# Fitting an antibody to a basic surface on a ToxN/AbiQ toxin

A lone phenylalanine sits among lysines, arginines and asparagines on one face of the target, a ToxN/AbiQ family toxin from a type III toxin-antitoxin system of Lactobacillales. The binder is an antibody Fv. Every structure and every effect on binding described here comes from computational prediction, not from measurement.

Target sequence: MKLYNVEDNYVDFLKTFDSKVPDNKIEKRPFVGVVFTISGYNFFAPLSSPKLKHRRMSNAADFHKINGGSQGAINFNNMIPIPNSELILIDIDNITDEDYKNLLNSQLRFINSVQEILKKKAEKLYRLVGSDDRILSNNQIKIKQRCINFGLLQEKMQEFK

Starting antibody: VH: QITLKESGPTLVKPTQTLTLTCTFSGFSLSTADIEISWIRQPPGKALEWLASINMNDYEEYNPSLKSRLTVTKDTSKNQVVLTMTNMDPVDTATYYCARADDDTFDYWGQGTLVTVSS VL: DIQMTQSPSSLSTSVGDRVTITCRASQDISNRLAWYQQKPGKAPKLLIYDASKLYSGVASRFSGSGSGTDFTFTISSLQPEDVATYFCQQGYDVSFTFGQGTKLEIK

The predicted pose of the binder on its target:
Amino acid sequence: MKLYNVEDNYVDFLKTFDSKVPDNKIEKRPFVGVVFTISGYNFFAPLSSPKLKHRRMSNAADFHKINGGSQGAINFNNMIPIPNSELILIDIDNITDEDYKNLLNSQLRFINSVQEILKKKAEKLYRLVGSDDRILSNNQIKIKQRCINFGLLQEKMQEFK
Amino acid sequence: QITLKESGPTLVKPTQTLTLTCTFSGFSLSTADIEISWIRQPPGKALEWLASINMNDYEEYNPSLKSRLTVTKDTSKNQVVLTMTNMDPVDTATYYCARADDDTFDYWGQGTLVTVSS
Amino acid sequence: DIQMTQSPSSLSTSVGDRVTITCRASQDISNRLAWYQQKPGKAPKLLIYDASKLYSGVASRFSGSGSGTDFTFTISSLQPEDVATYFCQQGYDVSFTFGQGTKLEIK
Repeated sequence: MKLYNVEDNYVDFLKTFDSKVPDNKIEKRPFVGVVFTISGYNFFAPLSSPKLKHRRMSNAADFHKINGGSQGAINFNNMIPIPNSELILIDIDNITDEDYKNLLNSQLRFINSVQEILKKKAEKLYRLVGSDDRILSNNQIKIKQRCINFGLLQEKMQEFK
Repeated sequence: QITLKESGPTLVKPTQTLTLTCTFSGFSLSTADIEISWIRQPPGKALEWLASINMNDYEEYNPSLKSRLTVTKDTSKNQVVLTMTNMDPVDTATYYCARADDDTFDYWGQGTLVTVSS
Repeated sequence: DIQMTQSPSSLSTSVGDRVTITCRASQDISNRLAWYQQKPGKAPKLLIYDASKLYSGVASRFSGSGSGTDFTFTISSLQPEDVATYFCQQGYDVSFTFGQGTKLEIK
């Protein structure tokens, strides 16, 4: 998998339909992908920068700590479909901030070491969100309720420019 | 428009339990990096952070007050509730709810003054 | 707990003057420091985040610098509307702490 920034116009477009779409941080938020593909839609999950609280948080169906939380987390509940035209590949080797460069390299190394686990997590989460509430446990309903409406955003992606 | 508003009693007697509700709109608590925090300010004194809650039900409390504090959420109502037990006159303060984005408080409620007096 | 110590506790100066307020953390907090303005009877207003980044809609006369333990907040040319109390806040630890504040007045 690789790390990307995303065009602000596309992220802002999606935010008009689902408030759970994360702030793009002026095209500086990293996204990891492709975490999941369905029917030609490629999904990408946003990263959060490292925070001390990440070490105390637990992995969940929609949340995955990077290196035990010391290097941030992957927010699968906020994953979005992104067309190739809106992706900006992060060229880590040309980053001038050495601390940031080292962080991204280390995050990517972890991500690729467990990429099959991450891909299965994204697929299971997509199916969970698409399930009828009547067959879900109370915990699964809580997870579904905090997730983006993946199907809606797939539909809206086709309407973008 | 992002808004937060505190509601609850303005007068509480010593030893009673304070319950405050933060009602918010214009954002989701389920968005990455977003939290709701409770922060208080005694008259003429510094701000003191009390508690935070995020989408994963991760709760963090001021360690000096942890035994007296509980924070809960109702995501369907866009509400976060603070409960503080065994109130004392030294707890008289303006209580704020605020949105944290990346651990910085970018939106605040107007605050509610809670007076603890017999 | 990470203690945040501001200096000075109060300051009285003239319109057009340069104002400098410092904040010291009891341990290394990297760049995870924010500055707030609070007017009487109002909630704080975010001015600066990540030590030096100007929050959206904030006037360019406000600035911040520093990293680690020592941080500085500057108003380049004081305006009448800048009369307020200013606070720093660390966002590094799981327990957030604020400086005691600096009350700024105009002579």

Residues are numbered sequentially along each chain, not by an antibody convention. The phenylalanine, target Phe63, lies with target Met57 against heavy-chain Asn56 of CDR-H2. CDR-H1 hydrogen bonds through its backbone to target Asn77 and Asn78, acidic residues from all three heavy-chain loops pair with target lysines and arginines, and CDR-L3 rests on target Leu52, Lys53 and Arg56. This design is the current lead as the trials begin.

## Trial 1: Heavy-chain Ser30Pro

Heavy-chain Ser30Pro, in CDR-H1, is predicted to diminish binding sharply. Proline keeps serine's backbone hydrogen bonds to target Asn77 and Asn78 and its contact with target Arg146, but leaves target Lys20. Heavy-chain Thr31 loses its hydrogen bond to target Ser19 while heavy-chain Ser28 gains one, suggesting that the rigid ring shifts the loop.

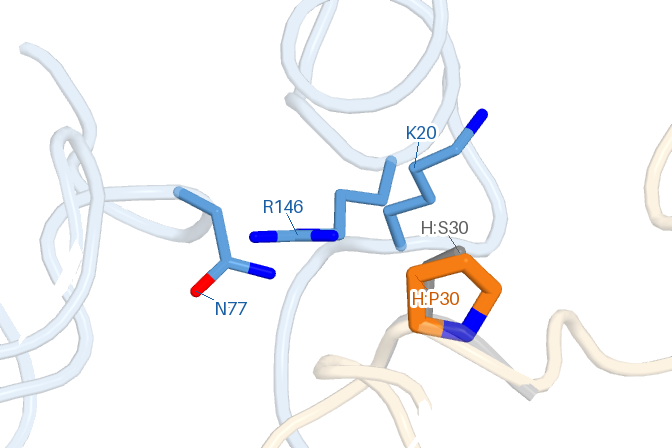
Heavy-chain Ser30Pro, with the old side chain gray, the new one orange, and target Lys20, Asn77 and Arg146 blue. The close-ups each come from a single predicted structure, whose polar contacts are dashed; the text counts only contacts that most of the models share.

## Trial 2: Heavy-chain Glu60Asn

With heavy-chain Glu60Asn in CDR-H2, predicted affinity is much lower. Glutamate forms a salt bridge with target Arg56, which the shorter, neutral asparagine cannot supply. The variant cannot be placed reliably on the target, so the missing charge pair is only a likely cause.

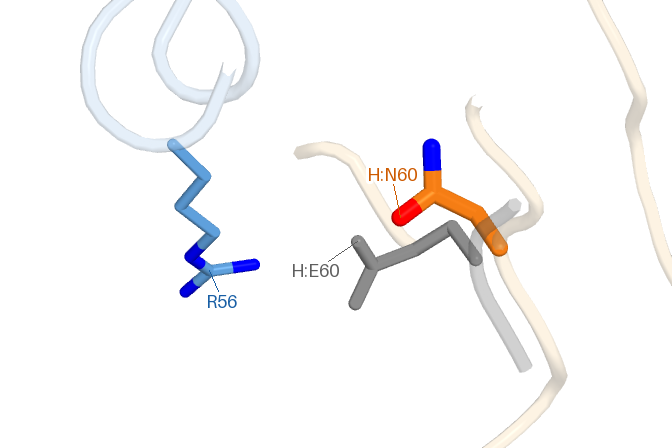
Heavy-chain Glu60Asn beside target Arg56.

## Trial 3: Heavy-chain Ser30Trp and Thr31Val

Together, heavy-chain Ser30Trp and Thr31Val leave predicted affinity about the same, and the current lead stays. Tryptophan reproduces serine's contacts, including the backbone hydrogen bonds. Valine still lies against target Lys20 and Pro22 but lacks the hydroxyl for threonine's bond to the target Ser19 backbone. Both changes may be tolerated, or their effects may cancel.

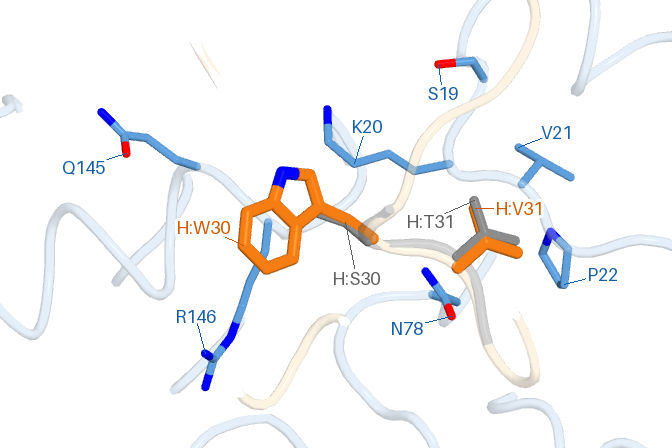
Heavy-chain Ser30Trp and Thr31Val near target Ser19, Lys20, Pro22, Asn78 and Arg146.

## Trial 4: Heavy-chain Asn56Asp

Predicted affinity is far lower after heavy-chain Asn56Asp. Asparagine rests against target Met57 and Phe63, whereas the variant has no dependable binding geometry. Since aspartate is nearly the same shape, the likely cost is that of stripping water from a charge beside two nonpolar side chains.

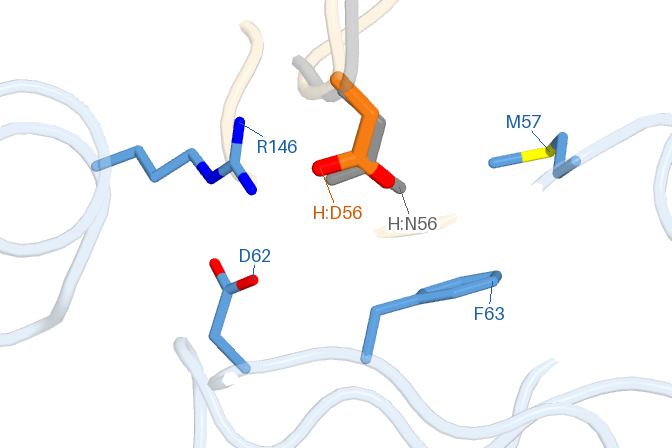
Heavy-chain Asn56Asp, overlaid on the earlier design's pose, with target Met57, Asp62, Phe63 and Arg146.

## Trial 5: Heavy-chain Asn54Glu and Asp101Lys

Combining heavy-chain Asn54Glu and Asp101Lys is predicted to diminish binding greatly. In the current lead, the asparagine only grazes target Met57, while the CDR-H3 aspartate pairs with target Lys25. Facing lysines could repel, but the variant's placement is uncertain and neither substitution is tested alone.

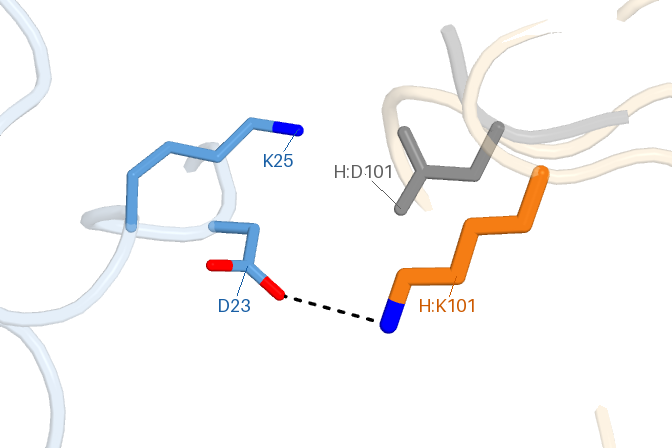
Heavy-chain Asp101Lys with target Asp23 and Lys25.

## Trial 6: Heavy-chain Tyr58Trp

Heavy-chain Tyr58Trp gives a much lower predicted affinity. The CDR-H2 tyrosine lies across target Lys53, Arg56 and Met57. The larger indole may not fit these surroundings, though no trustworthy arrangement of the complex emerges to show this.

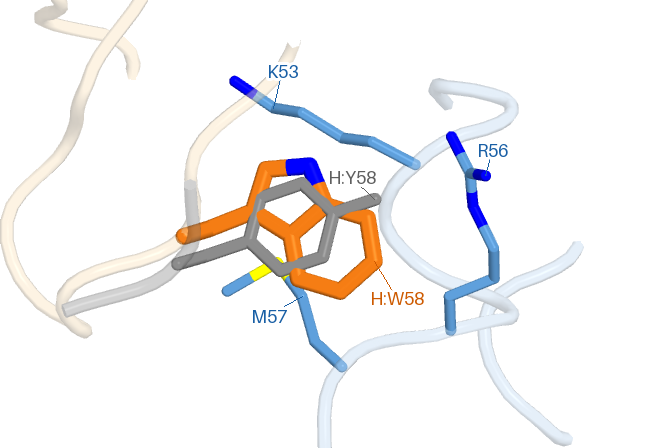
Heavy-chain Tyr58Trp with target Lys53, Arg56 and Met57.

## Trial 7: Heavy-chain Met55Asn

Heavy-chain Met55Asn is predicted to boost binding and enters the current lead. Methionine contacts target Asn77 and makes a backbone hydrogen bond to target Arg146, whereas asparagine merely brushes target Asn75 and Arg146. However, heavy-chain Asp57 now forms a salt bridge with that arginine. The smaller side chain may help by making room for its CDR-H2 neighbour's interaction.

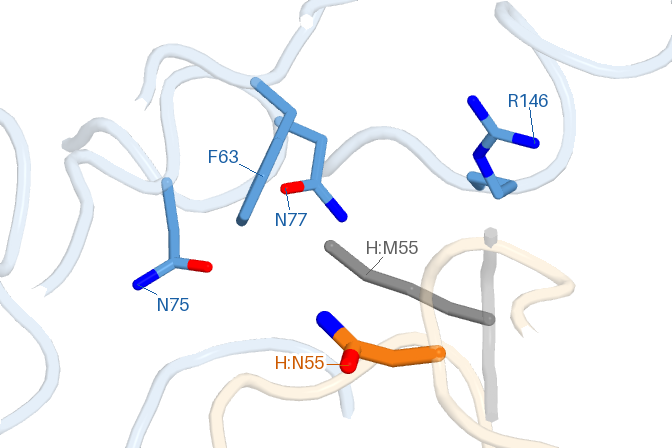
Heavy-chain Met55Asn among target Phe63, Asn75, Asn77 and Arg146.

## Trial 8: Heavy-chain Glu60Asp

Predicted affinity is lower with heavy-chain Glu60Asp, so glutamate stays. The salt bridge to target Arg56 survives, but light-chain Val94 loses contact with target Leu52. Set beside the larger drop with asparagine, this suggests that charge matters most and that glutamate's extra methylene provides useful reach.

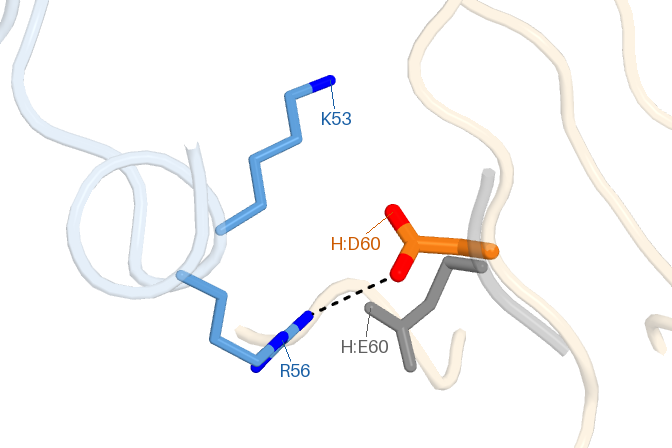
Heavy-chain Glu60Asp with target Lys53 and Arg56.

## Trial 9: Heavy-chain Ser30Pro and light-chain Val94Gly

When heavy-chain Ser30Pro accompanies light-chain Val94Gly, predicted affinity is higher, and both are carried forward. Proline now keeps all of serine's contacts, including target Lys20, and heavy-chain Ser28 gains a hydrogen bond to target Ser19. Glycine gives up valine's packing against target Leu52, Lys53 and Arg56, only skimming the arginine, which gains hydrogen bonds to heavy-chain Tyr58 and the backbone of light-chain Asp93.

Removing valine may let these groups approach the arginine. Proline alone fares poorly in trial 1, but heavy-chain Asn55 is absent there, so the credit cannot be assigned to either substitution.

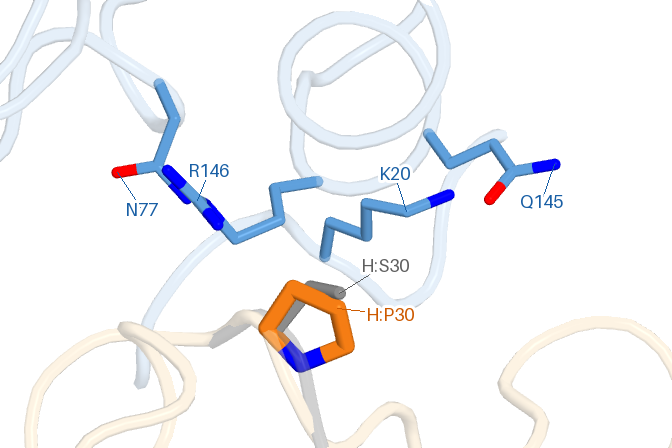
Heavy-chain Ser30Pro with target Lys20, Asn77, Gln145 and Arg146.

## Trial 10: Heavy-chain Asp33Asn

Heavy-chain Asp33Asn, in CDR-H1, is predicted to diminish binding severely. The amide keeps the hydrogen bond to target Ser48 but forfeits salt bridges to target Arg29 and Lys51. Heavy-chain Pro30, Asn56 and Asp57 also lose interactions with target Asn78, Phe63 and Arg146, respectively. New CDR-H3 contacts, including a salt bridge from heavy-chain Asp101 to target Arg29, do not compensate. The original charge appears to anchor the wider interface.

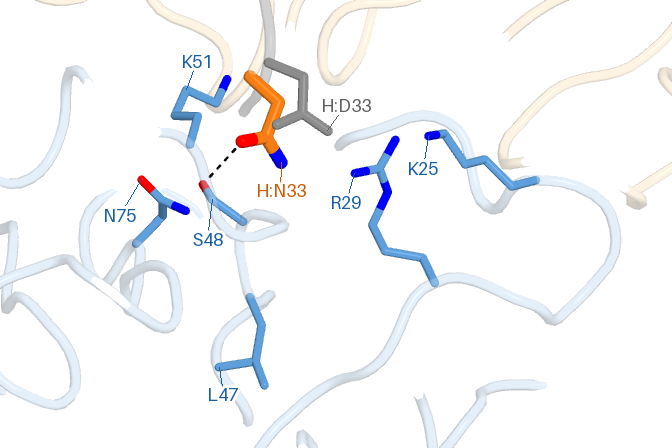
Heavy-chain Asp33Asn near target Arg29, Ser48 and Lys51.

## Trial 11: Heavy-chain Asn55Trp

For heavy-chain Asn55Trp, predicted affinity is far lower. Where asparagine makes only glancing contact, tryptophan presses against target Phe63 and hydrogen bonds to target Asn75, and heavy-chain Asn56 gains a bond to target Arg146. These added contacts do not explain the result, although crowding is possible.

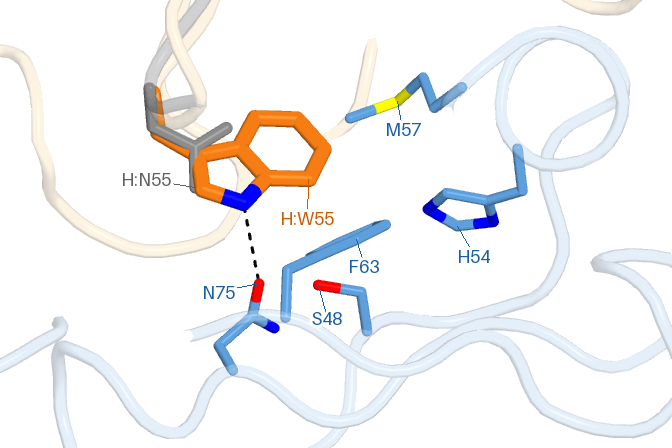
Heavy-chain Asn55Trp near target Met57, Phe63 and Asn75.

## Trial 12: Heavy-chain Asp57Tyr

The heavy-chain substitution Asp57Tyr is predicted to diminish binding markedly. Tyrosine lies against target Arg146, but the salt bridge acquired in trial 7 is gone. A neutral ring seems a poor replacement for a carboxylate beside this arginine.

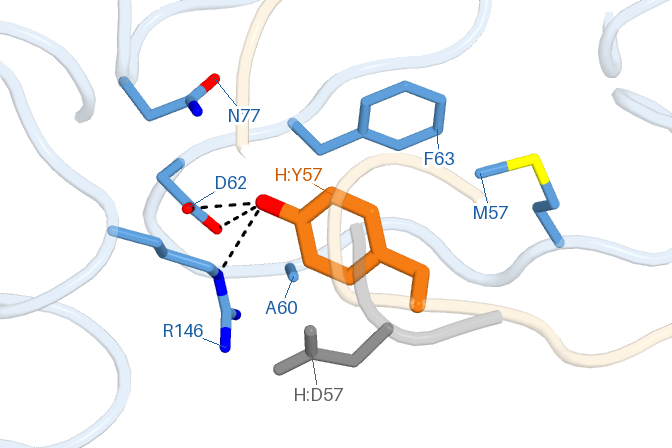
Heavy-chain Asp57Tyr near target Asp62, Phe63 and Arg146.

## Trial 13: Heavy-chain Asn55Gln and Asn56Trp

With heavy-chain Asn55Gln and Asn56Trp together, predicted affinity is lower. Glutamine hydrogen bonds to target Asn77 and contacts target Arg146. Tryptophan keeps the packing against target Met57 and Phe63, reaches the same arginine and bonds to target Asp62. Meanwhile, heavy-chain Asp57 loses its salt bridge, and CDR-H1 loses hydrogen bonds to target Asn77 and Lys20. The larger pair may displace better interactions than it creates.

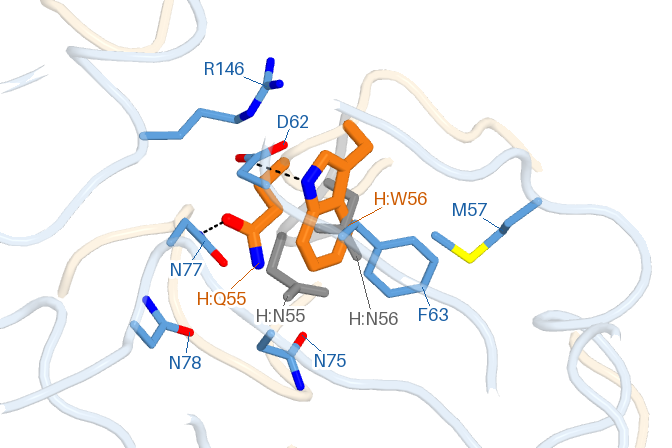
Heavy-chain Asn55Gln and Asn56Trp with target Met57, Asp62, Phe63, Asn77 and Arg146.

## Trial 14: Heavy-chain Ala32Val

Heavy-chain Ala32Val yields a higher predicted affinity and joins the current lead. Alanine's packing is limited to target Asn75, whereas valine also reaches target Pro22, Arg29, Pro46 and Ser48, keeping the backbone hydrogen bond to target Asn78. Its two extra methyl groups probably fill spare room. That apparently outweighs the losses: heavy-chain Thr31 gives up its bond to the target Lys20 backbone and its contact with target Pro22, and heavy-chain Asp33 its bond to target Ser48.

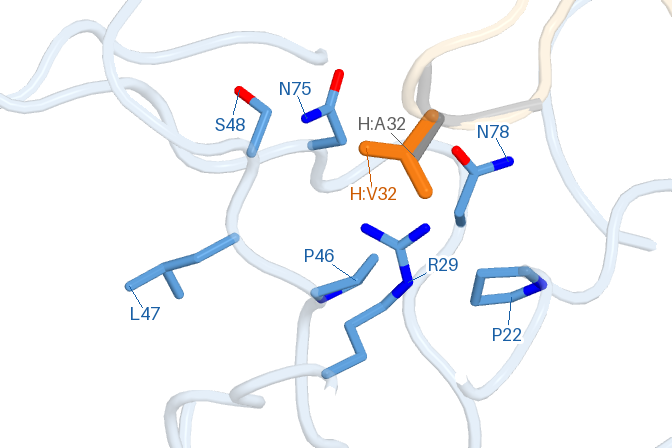
Heavy-chain Ala32Val among target Pro22, Arg29, Pro46, Ser48, Asn75 and Asn78.

## Trial 15: Heavy-chain Tyr58Trp

Made on the current lead, heavy-chain Tyr58Trp leaves predicted affinity essentially unchanged and is not kept. Tryptophan still covers target Arg56 and Met57 but lacks tyrosine's hydrogen bond to the arginine, and heavy-chain Thr31 slips off target Lys20. The contrast with trial 6 suggests that the intervening substitutions make a larger ring tolerable.

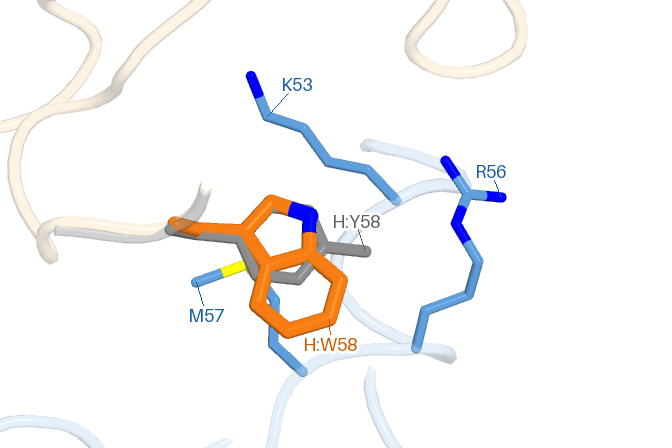
Heavy-chain Tyr58Trp beside target Lys53, Arg56 and Met57.

## Trial 16: Heavy-chain Phe27Tyr and Asn56Gln

Heavy-chain Phe27Tyr and Asn56Gln are jointly predicted to diminish binding steeply. Either aromatic ring scarcely reaches target Ser19. Glutamine retains contact with target Met57 and Phe63 and adds hydrogen bonds to target Asp62 and Arg146. CDR-H1, however, loses packing against target Ser19, Lys20 and Arg146, while heavy-chain Val32 newly meets target Lys53, His54 and Met57. The loop seems displaced, and either substitution could be responsible.

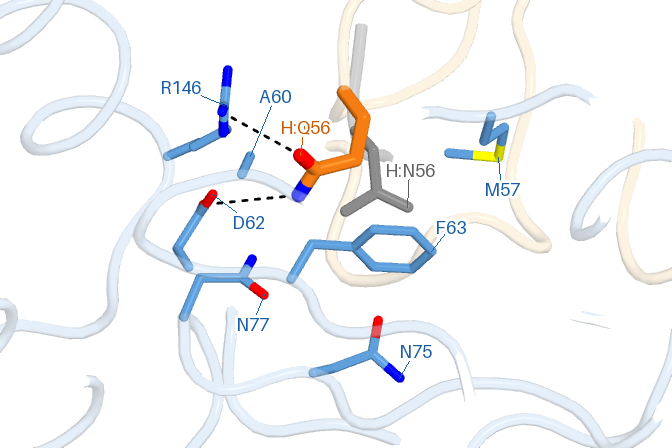
Heavy-chain Asn56Gln with target Met57, Asp62, Phe63 and Arg146.

## The resulting design

The best design is that of trial 14, carrying heavy-chain Ser30Pro, Ala32Val and Met55Asn and light-chain Val94Gly. Its predicted affinity is far higher than that of the starting antibody, and its interface is modelled with confidence.

Final antibody: VH: QITLKESGPTLVKPTQTLTLTCTFSGFSLPTVDIEISWIRQPPGKALEWLASINNNDYEEYNPSLKSRLTVTKDTSKNQVVLTMTNMDPVDTATYYCARADDDTFDYWGQGTLVTVSS VL: DIQMTQSPSSLSTSVGDRVTITCRASQDISNRLAWYQQKPGKAPKLLIYDASKLYSGVASRFSGSGSGTDFTFTISSLQPEDVATYFCQQGYDGSFTFGQGTKLEIK

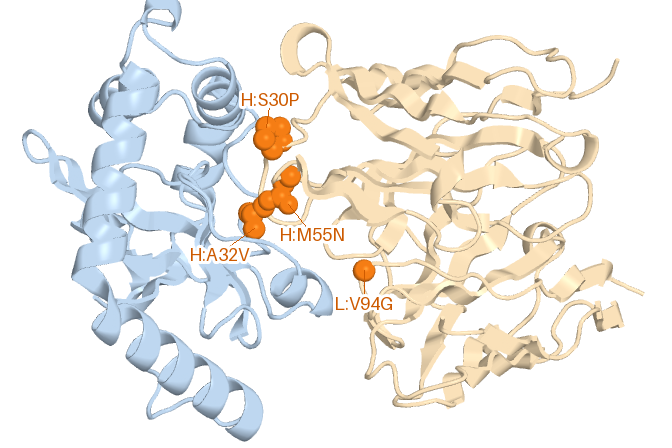
The whole final complex, with the target pale blue, the binder pale orange, and side chains that differ from the start as orange spheres.

## What this target wants from a binder

The predictions favor carboxylates facing the target's basic residues: heavy-chain Asp33 for target Arg29 and Lys51, heavy-chain Asp57 for target Arg146, and the longer heavy-chain Glu60 for target Arg56. Heavy-chain Glu35, Asp101, Asp102 and Asp103 add salt bridges to target lysines, though none is tested alone.

Between these charges, compact side chains are favored. On the heavy chain, that means valine at 32 near the target's prolines, asparagine rather than a bulky residue at 55, and neutral asparagine at 56 against target Met57 and Phe63. Heavy-chain position 58 accepts tyrosine or, in the final setting, tryptophan. Heavy-chain Pro30, whose backbone bonds to target Asn77 and Asn78, is supported only in combination with light-chain Gly94.

The predictions argue against neutralizing the paired acids, placing a negative charge at heavy-chain 56, or enlarging heavy-chain 55 and 56, where extra contacts repeatedly accompany lower predicted affinity.